Client: How does an antibody grip a largely helical surface crowded with arginines, whose positive tips sit on long, greasy stems? My target is a MerR family transcriptional regulator from Actinomycetes.

Target sequence: MASNARGVFAISVAAEMASMEIQNLRVYERRGLIQPDRTAGGTRLYSPDDVDRLRRIGDLLEEGLNLVGIRHVLALEEEVAHLRRKLGR

Starting Fv: VH: QVQLVQSGAEVKKPGASVKVSCKASGYFFLPNYIHWVRQAPGQGLEWMGYIYGANGGAKYAQNFQDRVTMTRDTSISTAYMELSRLRSDDTAVYYCARGDEESDNPWFLAYWGQGTTVTVSS VL: DIVMSQSPSSLSASVGDRVTITCKSSQSLYEDFDGKNLLAWYQQKPGKSPKLLIYWASTRASGVPDRFSGSGSGTDFTLTISSLQPEDFATYYCQQVFDGPTFGQGTKLEIK

Consultant: A binder has to accommodate both tips and stems, and a ranked series of mutants lets us compare ways of doing so. All structures and binding effects here are predicted by computation, not measured at the bench. Each mutant derives from the parent, the best design so far. Numbering is sequential along each chain, and binder residues are marked heavy-chain or light-chain.

Client: What does light-chain E31→R do? The glutamate lies against target V27 and forms salt bridges with R30 and R31.

Consultant: Computed binding goes down sharply. No reliable pose emerges, but placing a positive charge beside those arginines probably turns attraction into repulsion.

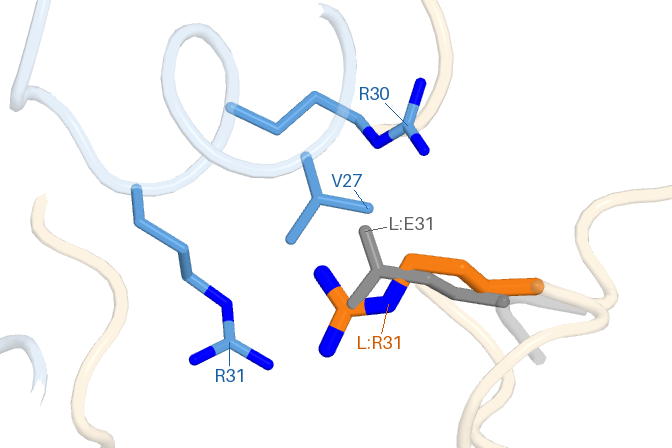
Light-chain E31→R, overlaid on the parent's pose, with the old side chain gray, the new one orange, and target V27, R30 and R31 blue. Throughout, dashed lines are the polar contacts of just the one model drawn; the text follows the consensus of the predictions, so the two can differ.

Client: And heavy-chain Y52→S, where the ring rests on target Q35?

Consultant: That swap is expected to reduce affinity. Serine hardly reaches Q35 and the binder sits differently, suggesting that a longer side chain helps to position it.

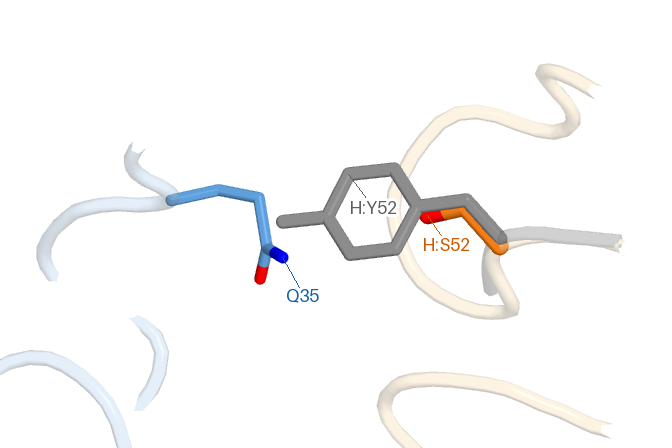
Heavy-chain Y52→S near target Q35, with the parent overlaid on the new pose.

Client: Heavy-chain Y33 presses against target G32 and Q35, hydrogen bonding to Q35 and the G32 backbone. What about Y33→F?

Consultant: Computed binding is about level, so the parent stays. Phenylalanine retains only the G32 contact, and heavy-chain Y52 also leaves Q35. The hydroxyl's bonds apparently bring little net benefit.

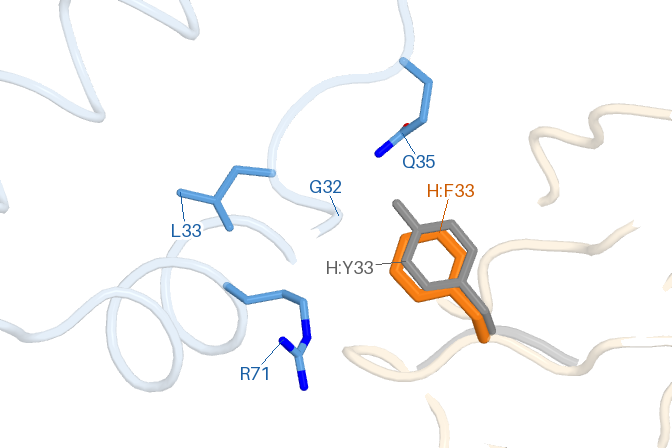
Heavy-chain Y33→F with target G32, L33, Q35 and R71.

Client: How does heavy-chain N55→K fare? The asparagine touches target E78 and hydrogen bonds to it.

Consultant: It is expected to reduce affinity greatly. Lysine beside glutamate sounds attractive, but there is no dependable pose to explain the result. Perhaps this spot needs a compact side chain.

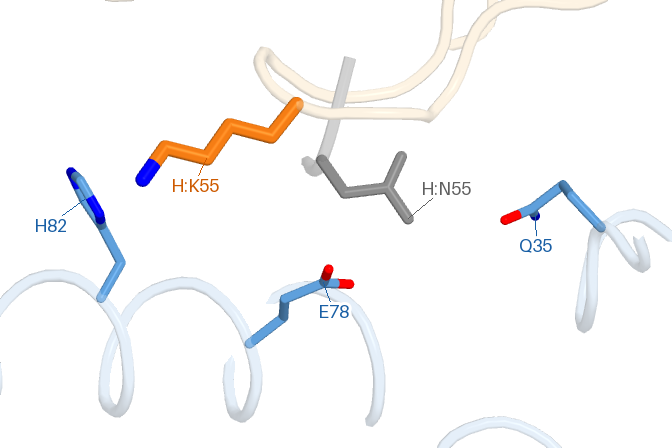
Heavy-chain N55→K, overlaid on the parent's pose, with target Q35, E78 and H82.

Client: Light-chain F98 leans on target R30. What happens with F98→L?

Consultant: Predicted affinity hardly moves, and phenylalanine stays. Leucine lies against R30 too, so that contact seems not to require an aromatic ring.

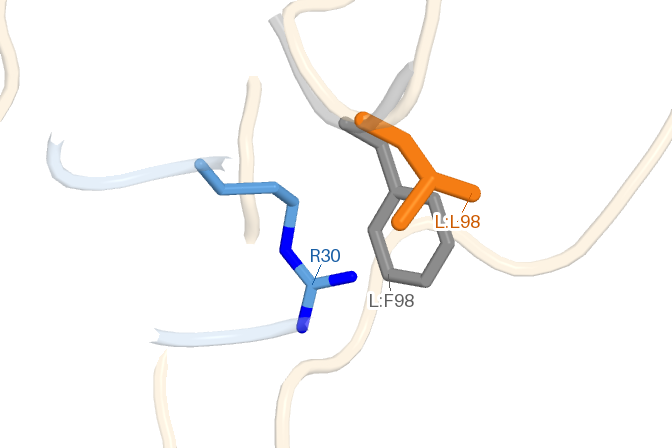
Light-chain F98→L beside target R30.

Client: What about heavy-chain N105→M in CDR-H3? The asparagine only grazes target R30 and R31.

Consultant: Computed binding goes up, and this mutant becomes the parent. Methionine settles against both arginines, probably because its flexible, nonpolar chain suits their stems. Heavy-chain E101 and S103 also gain backbone hydrogen bonds to target R71, while E101 loses its bond to target H72.

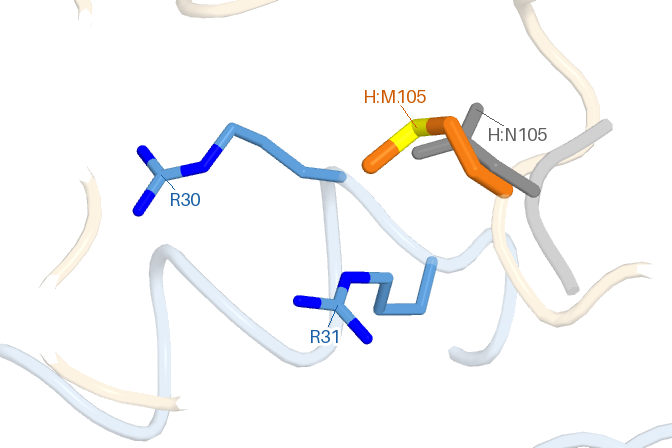
Heavy-chain N105→M with target R30 and R31.

Client: Suppose heavy-chain Y33→F now comes with light-chain G35→N. The tyrosine bonds to target G32 and Q35, while the glycine has no lasting target contact.

Consultant: The pair is expected to enhance affinity, and both swaps carry forward. Phenylalanine rests on G32 and Q35, asparagine finds no consistent partner on the target, and heavy-chain D104 gains packing against target R31. Y33→F alone is neutral in the starting design, but neither swap is isolated in this parent, so the credit stays with the pair.

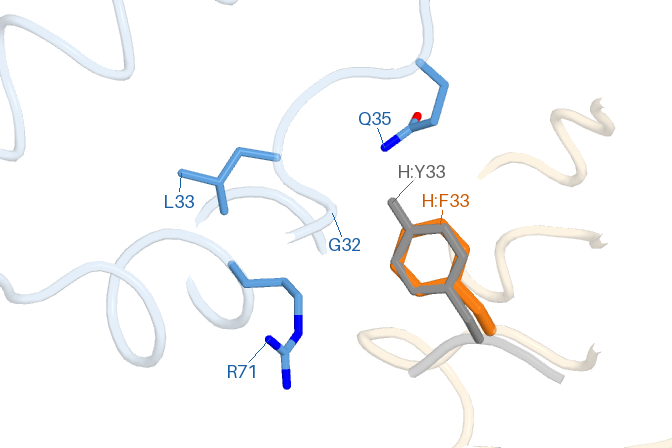
Heavy-chain Y33→F among target G32, L33, Q35 and R71.

Client: In this parent, heavy-chain Y52 hydrogen bonds to target R53. What does Y52→K do?

Consultant: It leaves computed binding much the same and is not kept. Lysine hydrogen bonds to target Q35 and forms a salt bridge with E78, but sits near the positive R53, while heavy-chain W107 loses its packing on target R30. The gains and costs may cancel.

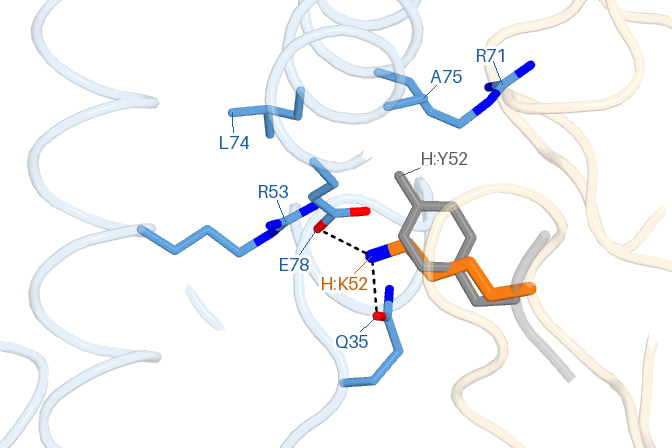
Heavy-chain Y52→K with target residues including Q35, R53 and E78.

Client: And heavy-chain Y50→F, where the tyrosine lies against target Q35?

Consultant: No real change in affinity is expected, so tyrosine remains. Phenylalanine makes the same contact, which suggests that the ring does the work.

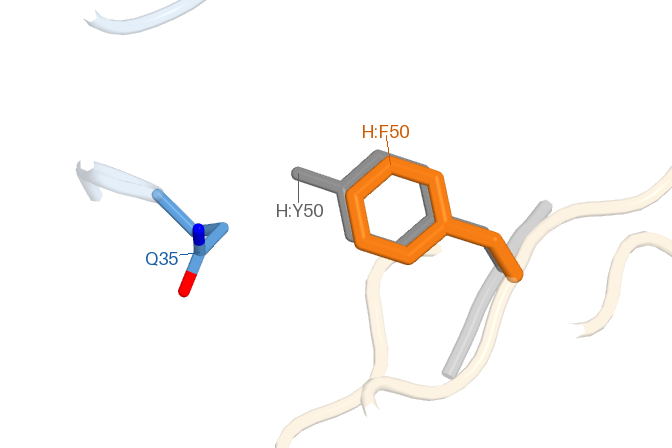
Heavy-chain Y50→F beside target Q35.

Client: Consider heavy-chain F28→L with light-chain F98→Q. The former phenylalanine touches target L76; the latter rests on target R30 and bonds to it through its backbone.

Consultant: Computed binding holds roughly steady, and neither swap is kept. Leucine just brushes target H72, and glutamine scarcely meets R30. Heavy-chain Y50 and K59 lose contacts around target Q35 and D37, while heavy-chain D104 gains a backbone bond to target R31. The contacts don't explain why those losses cost so little.

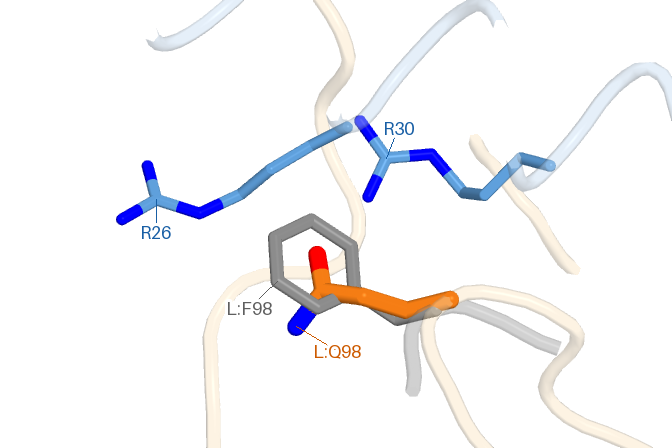
Light-chain F98→Q with target R26 and R30.

Client: Heavy-chain P106 sits against target R31. What comes of P106→I?

Consultant: This swap is expected to enhance affinity and joins the parent. Isoleucine contacts target G32, and its backbone hydrogen bonds to the backbone of target R30. Proline lacks an amide hydrogen and restricts the loop, so replacing it plausibly allows that pairing. Light-chain F33 and F98 gain contacts with target N24 and R26 respectively, although the heavy-chain E101 and S103 bonds to target R71 disappear and heavy-chain M105 leaves R31.

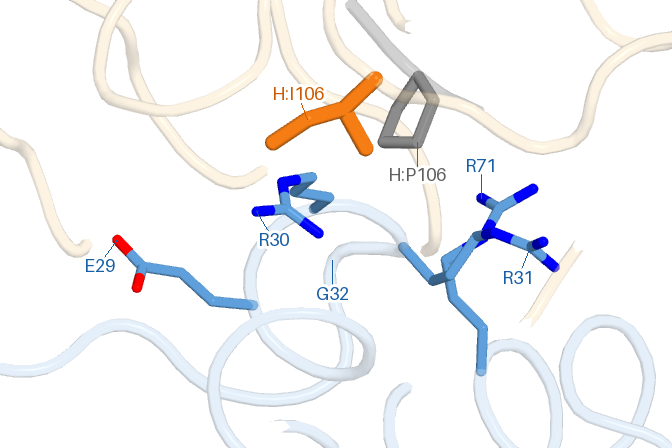
Heavy-chain P106→I with target E29, R30, R31, G32 and R71.

Client: What about heavy-chain L30→V? The leucine touches target E79.

Consultant: Computed binding goes down. Valine contacts target A75 and E79, but heavy-chain P31 loses A75 and light-chain F33 loses target N24. The shorter, beta-branched side chain may shift how the loops sit.

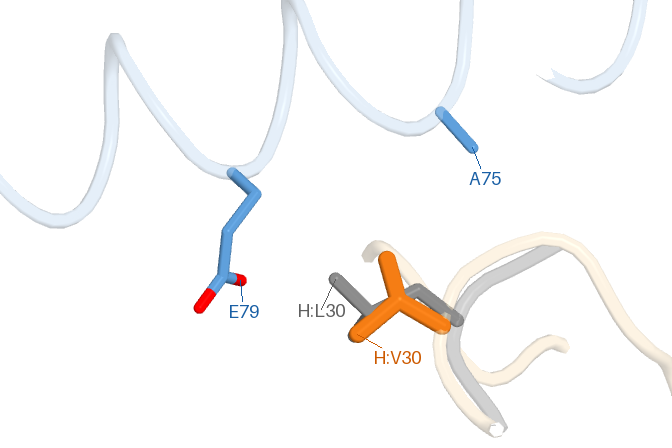
Heavy-chain L30→V with target A75 and E79.

Client: Take heavy-chain D104→E and I106→F together. The aspartate forms salt bridges with target R31 and R71 and bonds to the V68 backbone; the isoleucine engages target R30 and G32.

Consultant: Together they are expected to reduce affinity. Glutamate keeps only packing against V68, while phenylalanine spreads over R30, R31 and G32 without the backbone bond. Light-chain E31 gains salt bridges to R30 and R31, apparently too little to offset the lost CDR-H3 bonds. Either swap could be responsible.

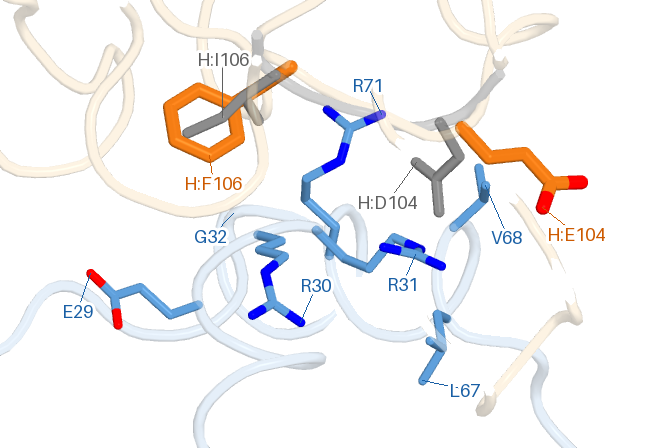
Heavy-chain D104→E and I106→F with target residues including R30, R31, G32, V68 and R71.

Client: How about heavy-chain F28→L with light-chain F98→H? The former still touches target L76, and the latter now bonds through its backbone to target R26 and R30.

Consultant: Predicted affinity is essentially unchanged, so the parent stands. Leucine only skims target H72, while histidine preserves the backbone bonds, which presumably depend little on the side chain.

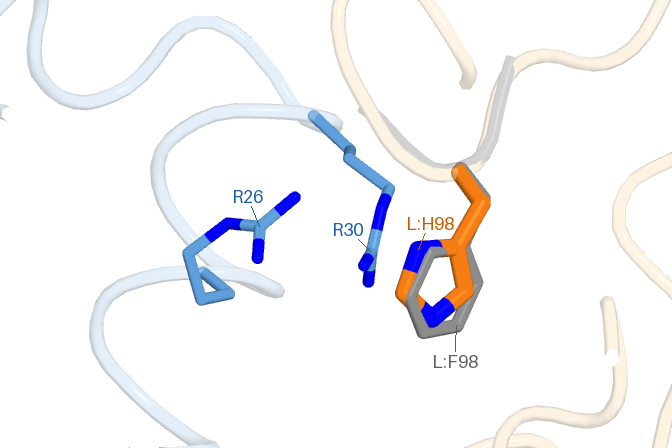
Light-chain F98→H with target R26 and R30.

Client: And heavy-chain F33→H with light-chain L38→D? The phenylalanine covers target G32 and Q35, and the leucine lies along target R30.

Consultant: Computed binding goes down steeply. Histidine retains only G32, and aspartate forms a salt bridge with R30. Some contacts appear elsewhere, but heavy-chain I106 loses its backbone bond to R30 and heavy-chain D104 its packing on target R31. Burying polar groups in place of nonpolar ones may cost more than the bridge repays, though the two effects cannot be separated.

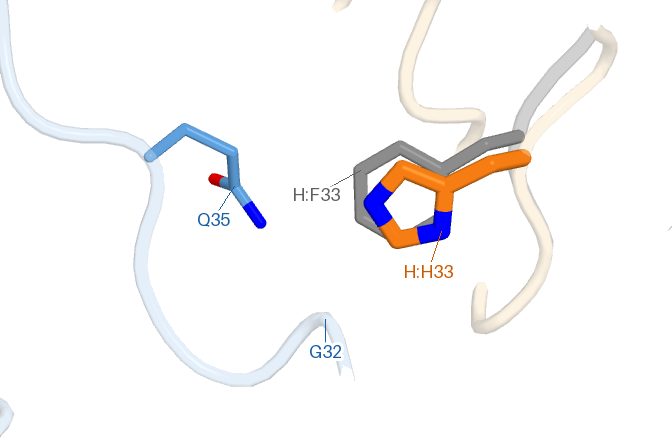
Heavy-chain F33→H with target G32 and Q35.

Client: Which design ranks highest overall?

Consultant: The one carrying heavy-chain Y33→F, N105→M and P106→I with light-chain G35→N. Its computed binding is far above the start's, and its interface is modelled with confidence.

Its sequence: VH: QVQLVQSGAEVKKPGASVKVSCKASGYFFLPNFIHWVRQAPGQGLEWMGYIYGANGGAKYAQNFQDRVTMTRDTSISTAYMELSRLRSDDTAVYYCARGDEESDMIWFLAYWGQGTTVTVSS VL: DIVMSQSPSSLSASVGDRVTITCKSSQSLYEDFDNKNLLAWYQQKPGKSPKLLIYWASTRASGVPDRFSGSGSGTDFTLTISSLQPEDFATYYCQQVFDGPTFGQGTKLEIK

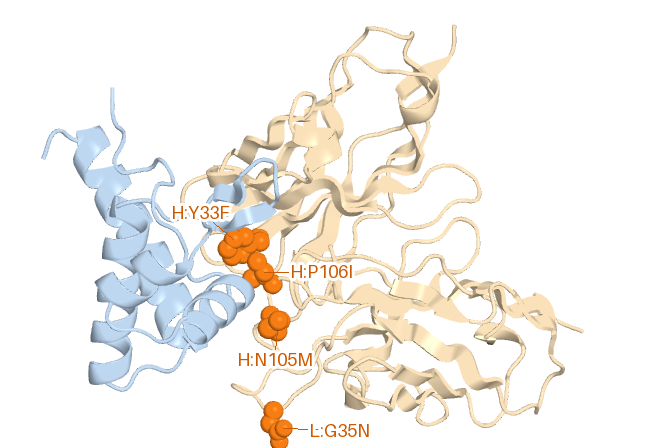
The whole final complex, with the target pale blue, the binder pale orange, and side chains that differ from the start as orange spheres.

Client: So what does this target want from a binder?

Consultant: The predictions favor nonpolar packing around target R30, G32 and Q35, supplied by heavy-chain F33, M105, I106 and W107 and light-chain L38, with a backbone free to hydrogen bond at heavy-chain 106. Around that core they favor acids for the arginine tips: heavy-chain D104 for target R31 and R71, light-chain D34 for R31, and light-chain D99 for target R26, R38 and R44. Beside target E78 and E79, they prefer to keep heavy-chain N55 and L30. Heavy-chain 28 and 50 and light-chain 98 tolerate the alternatives tried.

They disfavor a positive side chain at light-chain 31 or heavy-chain 55, serine at heavy-chain 52, and valine at heavy-chain 30. They also count against enlarging heavy-chain 104 and 106 together, or making heavy-chain 33 and light-chain 38 polar together, even when a new salt bridge results.